Designing a minibinder against an HxlR-type protein

The target is an HTH hxlR-type domain-containing protein from Pseudonocardiaceae: MTRLSVYVGIASGEAHEQRGCHVKMGDEKSLKRMWDLQNIFKGDWVPDIFVALSSGPLRRGELLEKIRSTQVPYGWSDSETHNLHDRVMGETLKRLETAEMVVHTRDERVFPPVSLYTLSPAAEEFFAALEPVVQWAEKHGDLIERVQQRRRHGEGDE

The starting binder has 81 residues and three helices: QSALDDLIEVLRELIRILKSSDDEDAQILVEPLEEMLAQMEAAKNGKTPPPPRASSKSYDVRFKAAMKLLQDAMDLVRRLQ

Folding the sequences together gives this model.
């Protein structure tokens, strides 16, 4: 039974570890930008919307149907994943429109005209930039499961 | 400013805050975000374009998982503030 004693290290006697005090959120614009981006990607259905629209324009009802019909359980969520409600999708779409990640247009080539949703050019760039994260997630499923377990068990942690 | 630049800046801030925390979940998330940041910085500098996205069920699942990981990192940083 051997234990490394840290008592010798304390003999130096300096307790000047005031590092946490320099957490400067003084760059107020960077903080606000981060919080705005967090709000953009908030919501369980944002990934599903991105994936569904990555193949091209869809009407609102087509988008809802595509998400409902292509849902697959992933270890990250434990909710009823096939029960996307139109109102929740609509709220999410509006947030994504405000952030310029989704473009909502009218298709005047049909009568009556219908609404179409597409990924914006910025969303396409973001989608492409996530490929390394996708590959990382495949390699470290055990780490993701550990975080997910902690989040599910401590849901009231917030 | 491109969407890639915006995400790089967010990732830098996320990593900085997570590293300064003693929270166990925060430390778990540092490595994936650092790897993500490195890849995005390489892409920004024209090193390697991302591979063409293949539409498949397996790819869609992995993409959703990566997005969820990013969402959880952002939520954790908000809680740490």
């Amino acid at each position: 039974m051997t234990r490394l004693s840290v008592y010798v290290g304390i003999a130096s006697g300096e307790a000047h570890e005031q590092r946490g005090c320099h957490v400067k959120m003084g760059d107020e614009k960077s903080l606000k930008r981060m919080w705005d981006l967090q709000n953009i990607f908030k919501g369980d259905w944002v990934p599903d919307i991105f994936v569904a629209l990555s193949s091209g324009p869809l009407r609102r009802g087509e988008l809802l149907e595509k998400i409902r019909s292509t849902q697959v359980p992933y270890g990250w969520s434990d909710s009823e994943t096939h029960n996307l409600h139109d109102r929740v999708m609509g709220e999410t779409l509006k947030r994504l429109e405000t952030a310029e990640m989704v473009v909502h247009t009218r298709d005047e080539r049909v009568f009556p005209p219908v609404s179409l949703y597409t990924l914006s050019p910025a969303a396409e760039e973001f989608f492409a930039a996530l490929e390394p994260v996708v590959q990382w997630a495949e390699k470290h499923g055990d780490l993701i499961e550990r975080v997910q377990q902690r989040r599910r068990h401590g849901e009231g942690d917030e | 400013q491109s969407a890639l630049d915006d995400l790089i800046e967010v990732l830098r801030e996320l990593i900085r805050i997570l590293k300064s925390s003693d929270d166990e979940d925060a430390q778990i998330l540092v490595e994936p975000l650092e790897e993500m940041l490195a890849q995005m910085e390489a892409a920004k500098n024209g090193k390697t374009p991302p591979p063409p996205r293949a539409s498949s069920k397996s790819y869609d699942v992995r993409f959703k998982a990566a997005m969820k990981l990013l969402q959880d990192a952002m939520d954790l940083v908000r809680r740490l503030q």

Binder helix 1 lies against the target's Arg33, Met34, Leu37 and Phe126, and helix 2 runs past its Pro132, Trp136 and Arg150. Helix 3 covers a hydrophobic stretch that includes the target's Phe41, Phe50, Phe127, Leu130 and Val134, with salt bridges around it. All structures here are computed, and every effect on binding is judged from how a prediction rates the interface, with nothing measured. Each candidate is made from, and compared with, the best design so far, called the baseline.

Q: What happens when helix 3 takes arginine 62 to phenylalanine, lysine 68 to tyrosine and glutamine 71 to tryptophan? The arginine pairs with the target's Glu138, and the other two hydrogen bond to its backbone around Phe41 and Asp44.

A: The candidate scores level with the baseline, so the starting design stays. The tyrosine keeps the backbone bond, while the other rings replace polar links with packing. These trades may cancel out.

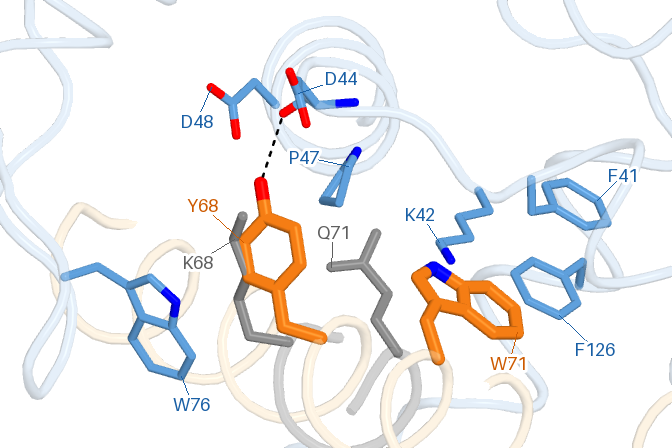
Lysine 68 to tyrosine and glutamine 71 to tryptophan, with old side chains gray, new ones orange, and target residues including Phe41, Asp44 and Trp76 blue. Dashes in these pictures mark polar contacts in a single prediction; the text goes by what most predictions agree on, which may be fewer bonds.

Q: What about arginine 53 to proline, at a loop position with no lasting target contact?

A: The modelled interaction is essentially unchanged, and the mutation is dropped. Proline also stays clear of the target, which probably explains the indifference.

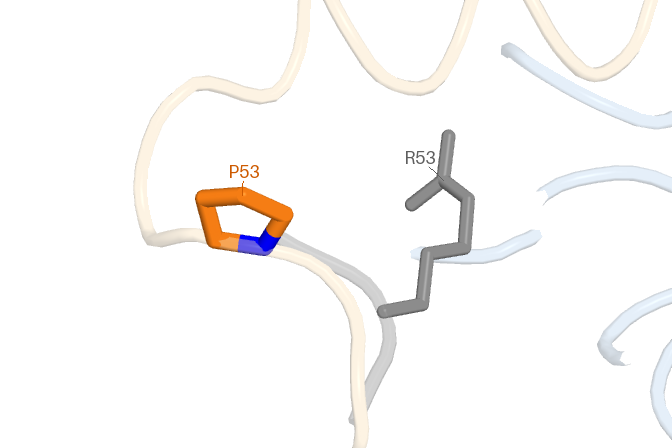
Arginine 53 to proline, with the old binder overlaid on the new pose and no target residue near enough to draw.

Q: Suppose we change leucine 14 to phenylalanine, glutamate 31 to valine and proline 32 to valine. The leucine meets the target's Met34, the glutamate grazes its Trp136, and the proline rests on that ring. What follows?

A: A tie, and the baseline stands. Binder Val32 still covers the tryptophan, while Phe14 and Val31 find no steady partner. Added packing by helix 3 may offset the contacts lost at the target's Met34.

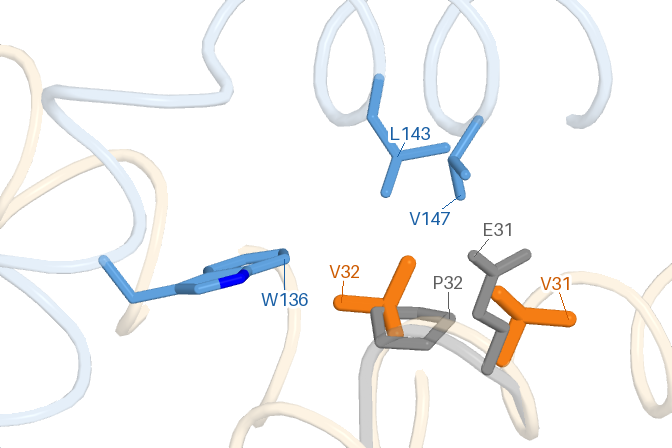
Proline 32 to valine and glutamate 31 to valine near the target's Trp136, Leu143 and Val147, with the old binder overlaid.

Q: How about glutamine 1 to leucine, alanine 3 to phenylalanine, arginine 53 to lysine and valine 61 to tyrosine? Only the alanine and valine reach the target, brushing Glu125 and Val72 respectively.

A: Predicted binding stays about the same, and none is kept. Binder Phe3 reaches the target's Leu37, Met101 and Phe126, and binder Tyr61 meets the target's Val72 and Tyr74. More contact does not automatically improve a design.

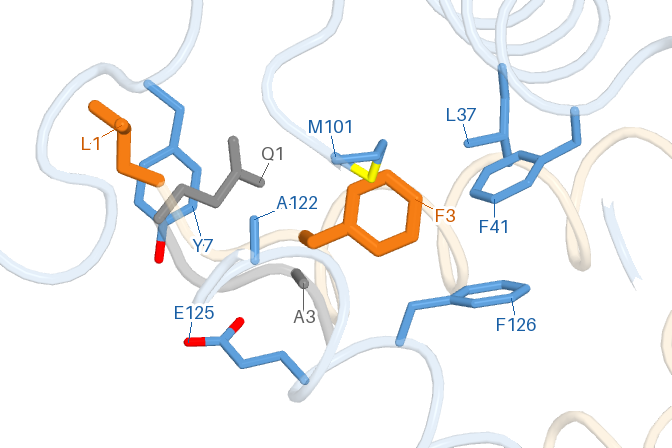
Alanine 3 to phenylalanine and glutamine 1 to leucine, with the target's Leu37, Met101 and Phe126.

Q: What do you expect from isoleucine 17 to tyrosine, glutamine 39 to leucine and aspartate 72 to isoleucine? On the target, these respectively skim Met34, lean on Pro132 and form a salt bridge with Arg151.

A: The candidate scores alongside the baseline and is set aside. The leucine finds the target's Val133 and Trp136, and the new isoleucine its Val147 and Gln148, perhaps compensating for the salt bridge.

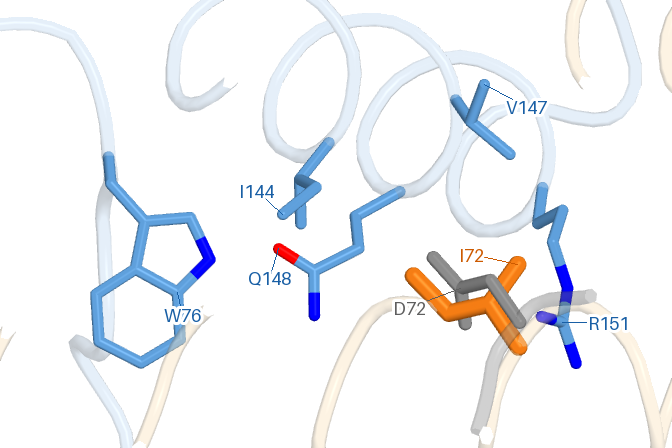
Aspartate 72 to isoleucine, with the target's Val147, Gln148 and Arg151.

Q: Now take isoleucine 17 to valine, phenylalanine 63 to glutamine, lysine 64 to glutamine and leucine 70 to tryptophan. The phenylalanine sits among the target's Phe50, Val51, Phe127, Leu130 and Val134, the lysine pairs with its Asp48, and the others touch lightly. Which way does this go?

A: Neither way, so the baseline remains. Binder Gln63 gives up most of that packing but hydrogen bonds to the target's Glu131, and the tryptophan settles on the target's Leu130. The salt bridge goes too, and the contacts do not fully explain the tolerance.

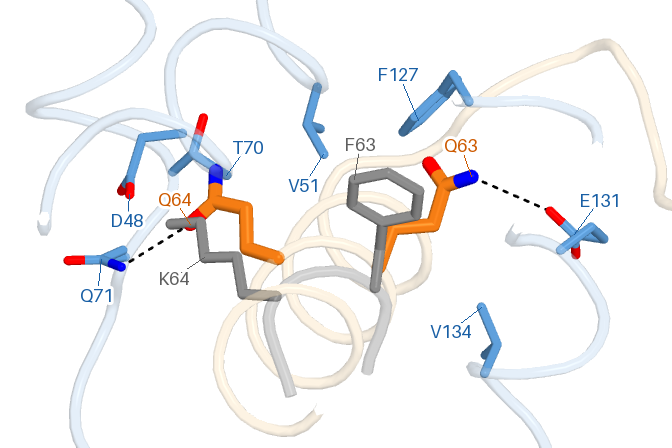
Phenylalanine 63 and lysine 64 each to glutamine, with the target's Asp48, Val51, Phe127 and Glu131.

Q: What does glutamate 13 to phenylalanine do? This helix 1 residue only brushes the target's Ser30 and Met34.

A: The modelled interaction gets stronger, and this becomes the baseline. The ring lies across the target's Asp27, Ser30 and Leu31. It probably helps by covering that helix and removing a negative charge near the aspartate. As the only mutation, it earns the credit.

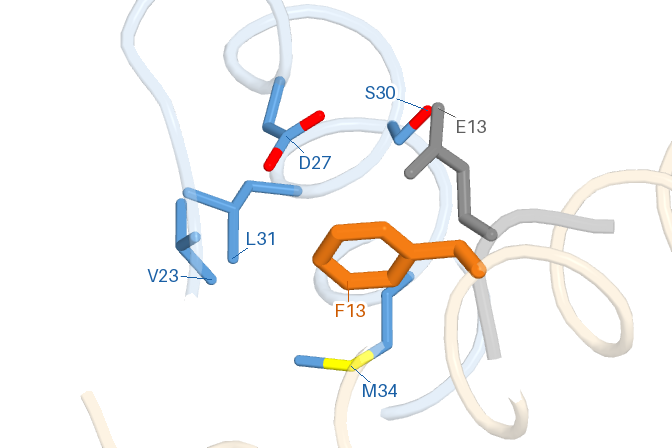
Glutamate 13 to phenylalanine, with the target's Asp27, Ser30, Leu31 and Met34.

Q: And aspartate 6 to isoleucine, glutamate 35 to glutamine and methionine 40 to serine? The aspartate pairs with the target's Arg33, while the others rest on its Trp136 and Ala129 respectively.

A: This scores above the baseline, and all three carry forward. Binder Gln35 adds a hydrogen bond to the target's Trp136, while binder Gln1 and Glu9 take over the target's Arg33. The isoleucine and serine make only faint contact. The new polar links may be responsible, but no mutation is isolated.

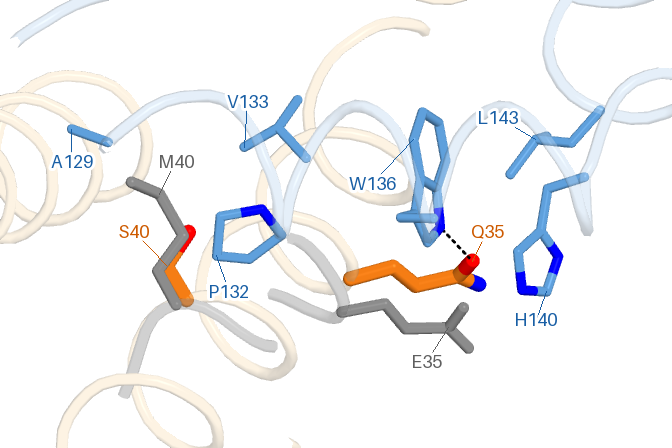
Glutamate 35 to glutamine and methionine 40 to serine, with the target's Ala129, Pro132 and Trp136.

Q: What comes of valine 10 to phenylalanine, phenylalanine 13 to leucine and aspartate 25 to threonine? The first two flank the target's Met34, and the aspartate just reaches its Arg151.

A: Expected binding is similar, and the baseline holds. Both new hydrophobic residues still cover the target's Met34, suggesting that this surface accepts several nonpolar shapes.

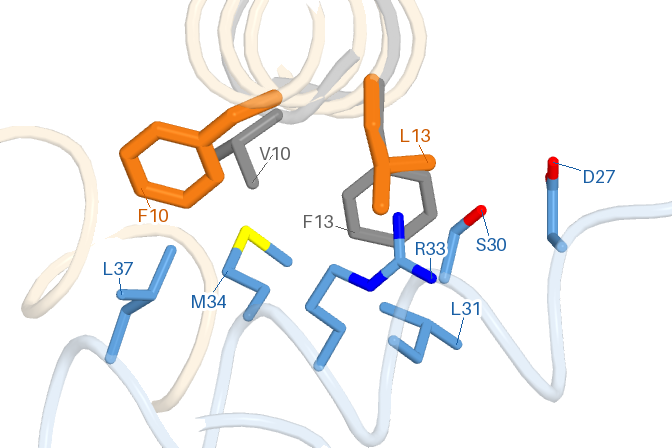
Phenylalanine 13 to leucine and valine 10 to phenylalanine, with the target's Leu31, Met34 and Leu37.

Q: Consider valine 10 to alanine, proline 32 to alanine, tyrosine 59 to glutamate and aspartate 75 to serine. On the target, the valine covers Met34 and Leu37, the proline Trp136 and Val147, and the tyrosine Phe127 and Val134. The tyrosine also hydrogen bonds to its Glu131, and the aspartate to its Gln38. Your prediction?

A: This is expected to be a weaker binder and is discarded. All four positions lose contact, and binder Glu59 puts a negative charge near the target's Glu131. Thinner packing and repulsion are plausible causes, though they cannot be separated.

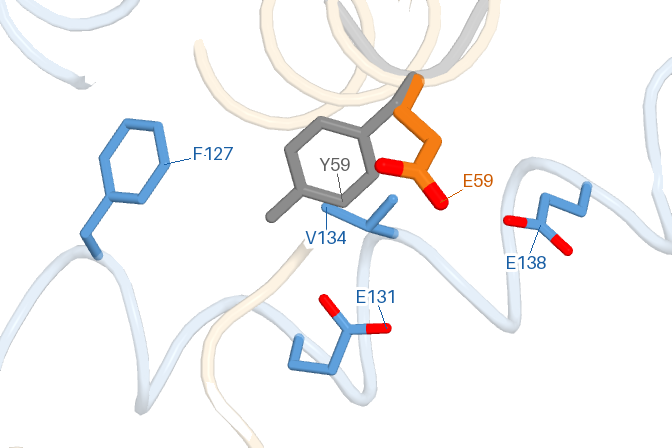
Tyrosine 59 to glutamate, with the target's Phe127, Glu131, Val134 and Glu138.

Q: Where do leucine 7 to phenylalanine, leucine 14 to valine, glutamine 39 to serine and aspartate 60 to glutamate lead? Their target partners are, in order, Leu130, Met34, Pro132 with Trp136, and Val51.

A: To a comparable score, with nothing adopted. Each position keeps a partner, and the serine hydrogen bonds to the backbone of the target's Pro132, so the replacements probably do similar jobs.

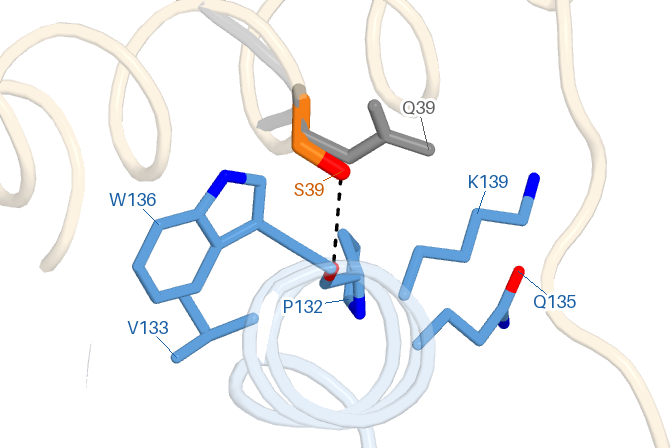
Glutamine 39 to serine, with the target's Pro132 and Trp136.

Q: How does alanine 65 to serine fare, where the alanine grazes the target's Trp76?

A: It ties, leaving the baseline in place. The serine only skims the target's Ile144 and Gln148, likely too lightly to matter.

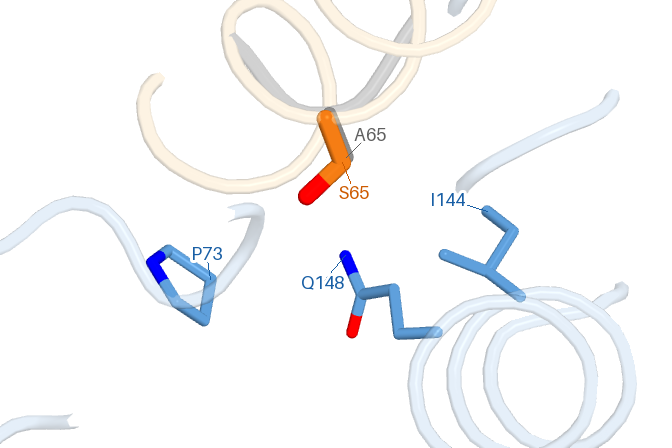
Alanine 65 to serine, with the target's Pro73, Ile144 and Gln148.

Q: What about alanine 3 to asparagine, lysine 64 to serine and glutamine 81 to isoleucine? The alanine now meets the target's Glu125 and Phe126, the lysine pairs with its Asp48, and the glutamine touches its Val23.

A: The modelled interaction holds steady, and the mutations are left behind. The isoleucine adds the target's Leu31, while the salt bridge and binder Tyr59's hydrogen bond disappear. Neither link seems indispensable here.

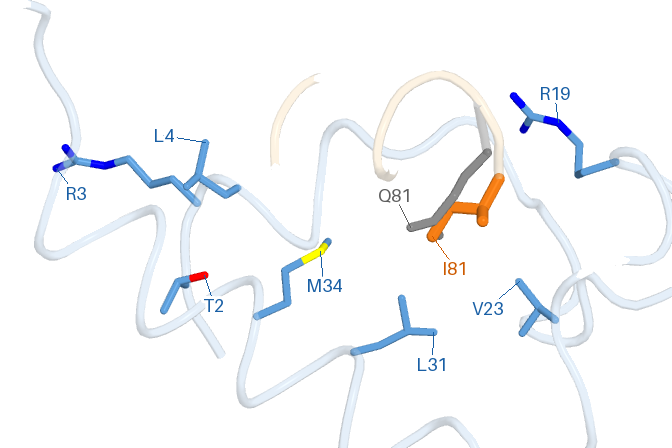
Glutamine 81 to isoleucine, with the target's Val23, Leu31 and Met34.

Q: Try isoleucine 17 to phenylalanine, isoleucine 28 to tyrosine and serine 40 to arginine. Binder Ile28 lies against the target's Val147 and Arg150, and the other two make only glancing contact. What happens?

A: The candidate scores far below the baseline and is rejected. The tyrosine scarcely reaches the target's Val147, the arginine meets its Ala129, and the phenylalanine has no stable partner. Since an earlier candidate tolerates a ring at binder position 17, poor fit of the larger helix 2 residues is the likelier cause, though unproven.

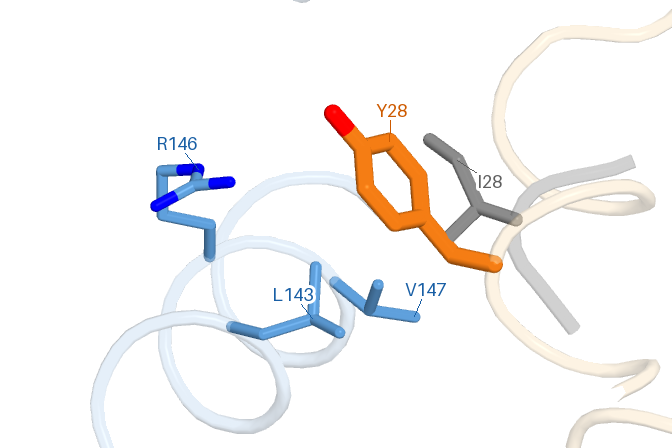
Isoleucine 28 to tyrosine near the target's Leu143, Arg146 and Val147, with the old binder overlaid.

Q: What does glutamine 81 to tryptophan do at the binder's tip, which touches the target's Val23?

A: Predicted binding hardly moves, so glutamine stays. The ring spreads over the target's Tyr7, Val23, Asp27 and Leu31. Contacts from a potentially mobile chain end may count for little.

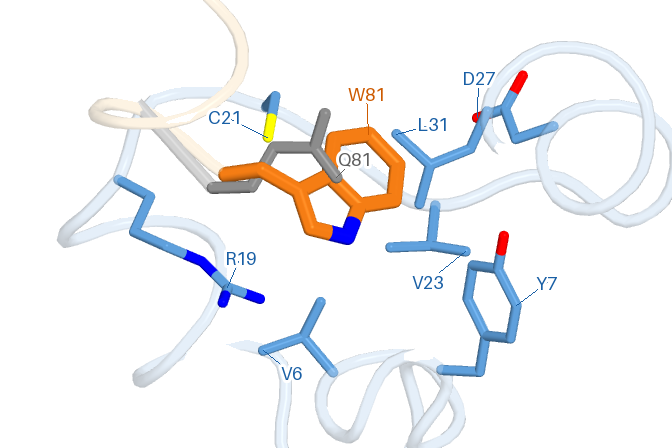
Glutamine 81 to tryptophan, with the target's Tyr7, Val23, Asp27 and Leu31.

Q: And serine 20 to alanine, where the serine brushes the target's His22?

A: Another level score, and the same baseline. Alanine loses a contact that was probably contributing little.

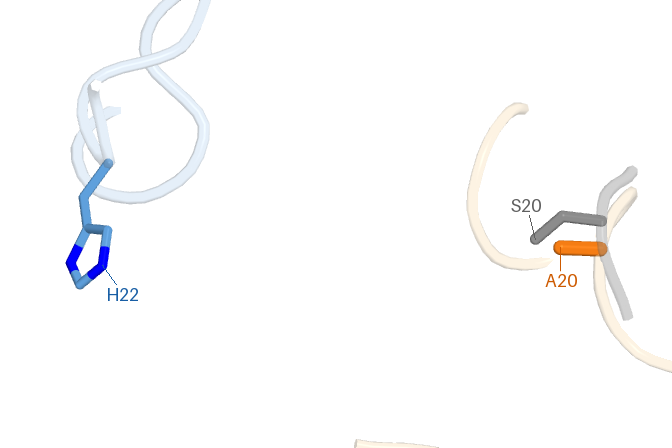
Serine 20 to alanine, with the target's His22.

Q: What follows from threonine 48 to leucine, alanine 54 to arginine, arginine 62 to glycine and lysine 68 to arginine? The first two are loop residues with little or no target contact. Binder Arg62 rests on the target's Ala137 and Glu138, and the lysine touches its Trp76 and hydrogen bonds to its Asp44 backbone.

A: This is expected to be a stronger binder, and all four are kept. Binder Arg68 retains the backbone bond and adds a salt bridge to the target's Asp48. The leucine covers the target's Pro132, while binder Arg54 and Gly62 touch only lightly. Binder Ser58 and Tyr59 now hydrogen bond to the target's Glu138, perhaps using room left by the glycine. Any of these could contribute.

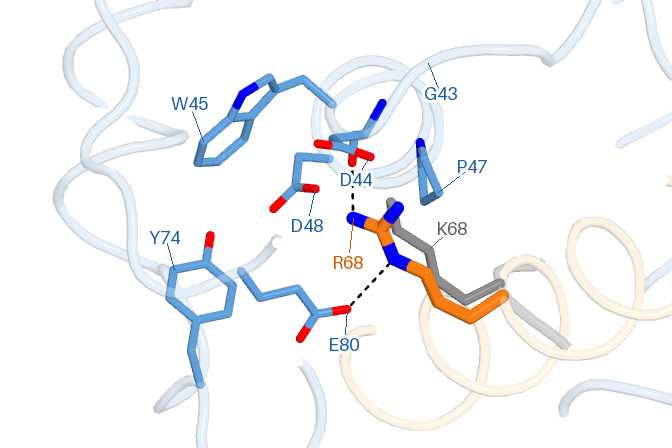
Lysine 68 to arginine, with the target's Asp44, Pro47 and Asp48.

That candidate is the best overall, scoring far above the start with a confidently predicted interface: QSALDILIEVLRFLIRILKSSDDEDAQILVEPLEQMLAQSEAAKNGKLPPPPRRSSKSYDVGFKAAMRLLQDAMDLVRRLQ

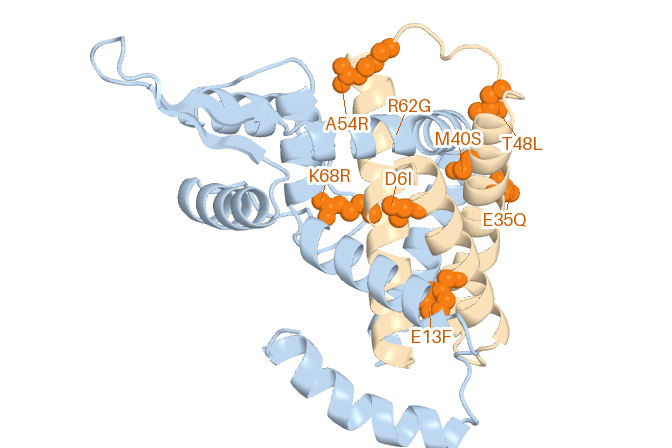
The final complex, with the target pale blue, the binder pale orange and side chains that differ from the start as orange spheres.

So what does this target want? On helix 1, the predictions favor nonpolar side chains at binder positions 10, 13 and 14, around the target's Met34. Phenylalanine at 13 is the only gain traced to a single mutation. On helix 2, they favor a design with binder Ile28 against the target's Val147, Pro32 and Gln35 against the target's Trp136, and a small residue at 40.

On helix 3, binder Tyr59, Phe63 and Met67 cover the hydrophobic stretch, although one combination tolerates glutamine at 63. Binder Arg68 suits the target's acidic Asp44 and Asp48, and is favored as part of a group with binder Leu48, Arg54 and Gly62.

The predictions argue against combining bulky replacements at binder positions 17, 28 and 40, and against trimming 10, 32 and 75 while placing an acid at 59. They give no clear reward for large hydrophobic residues at the chain ends, even where these add contacts.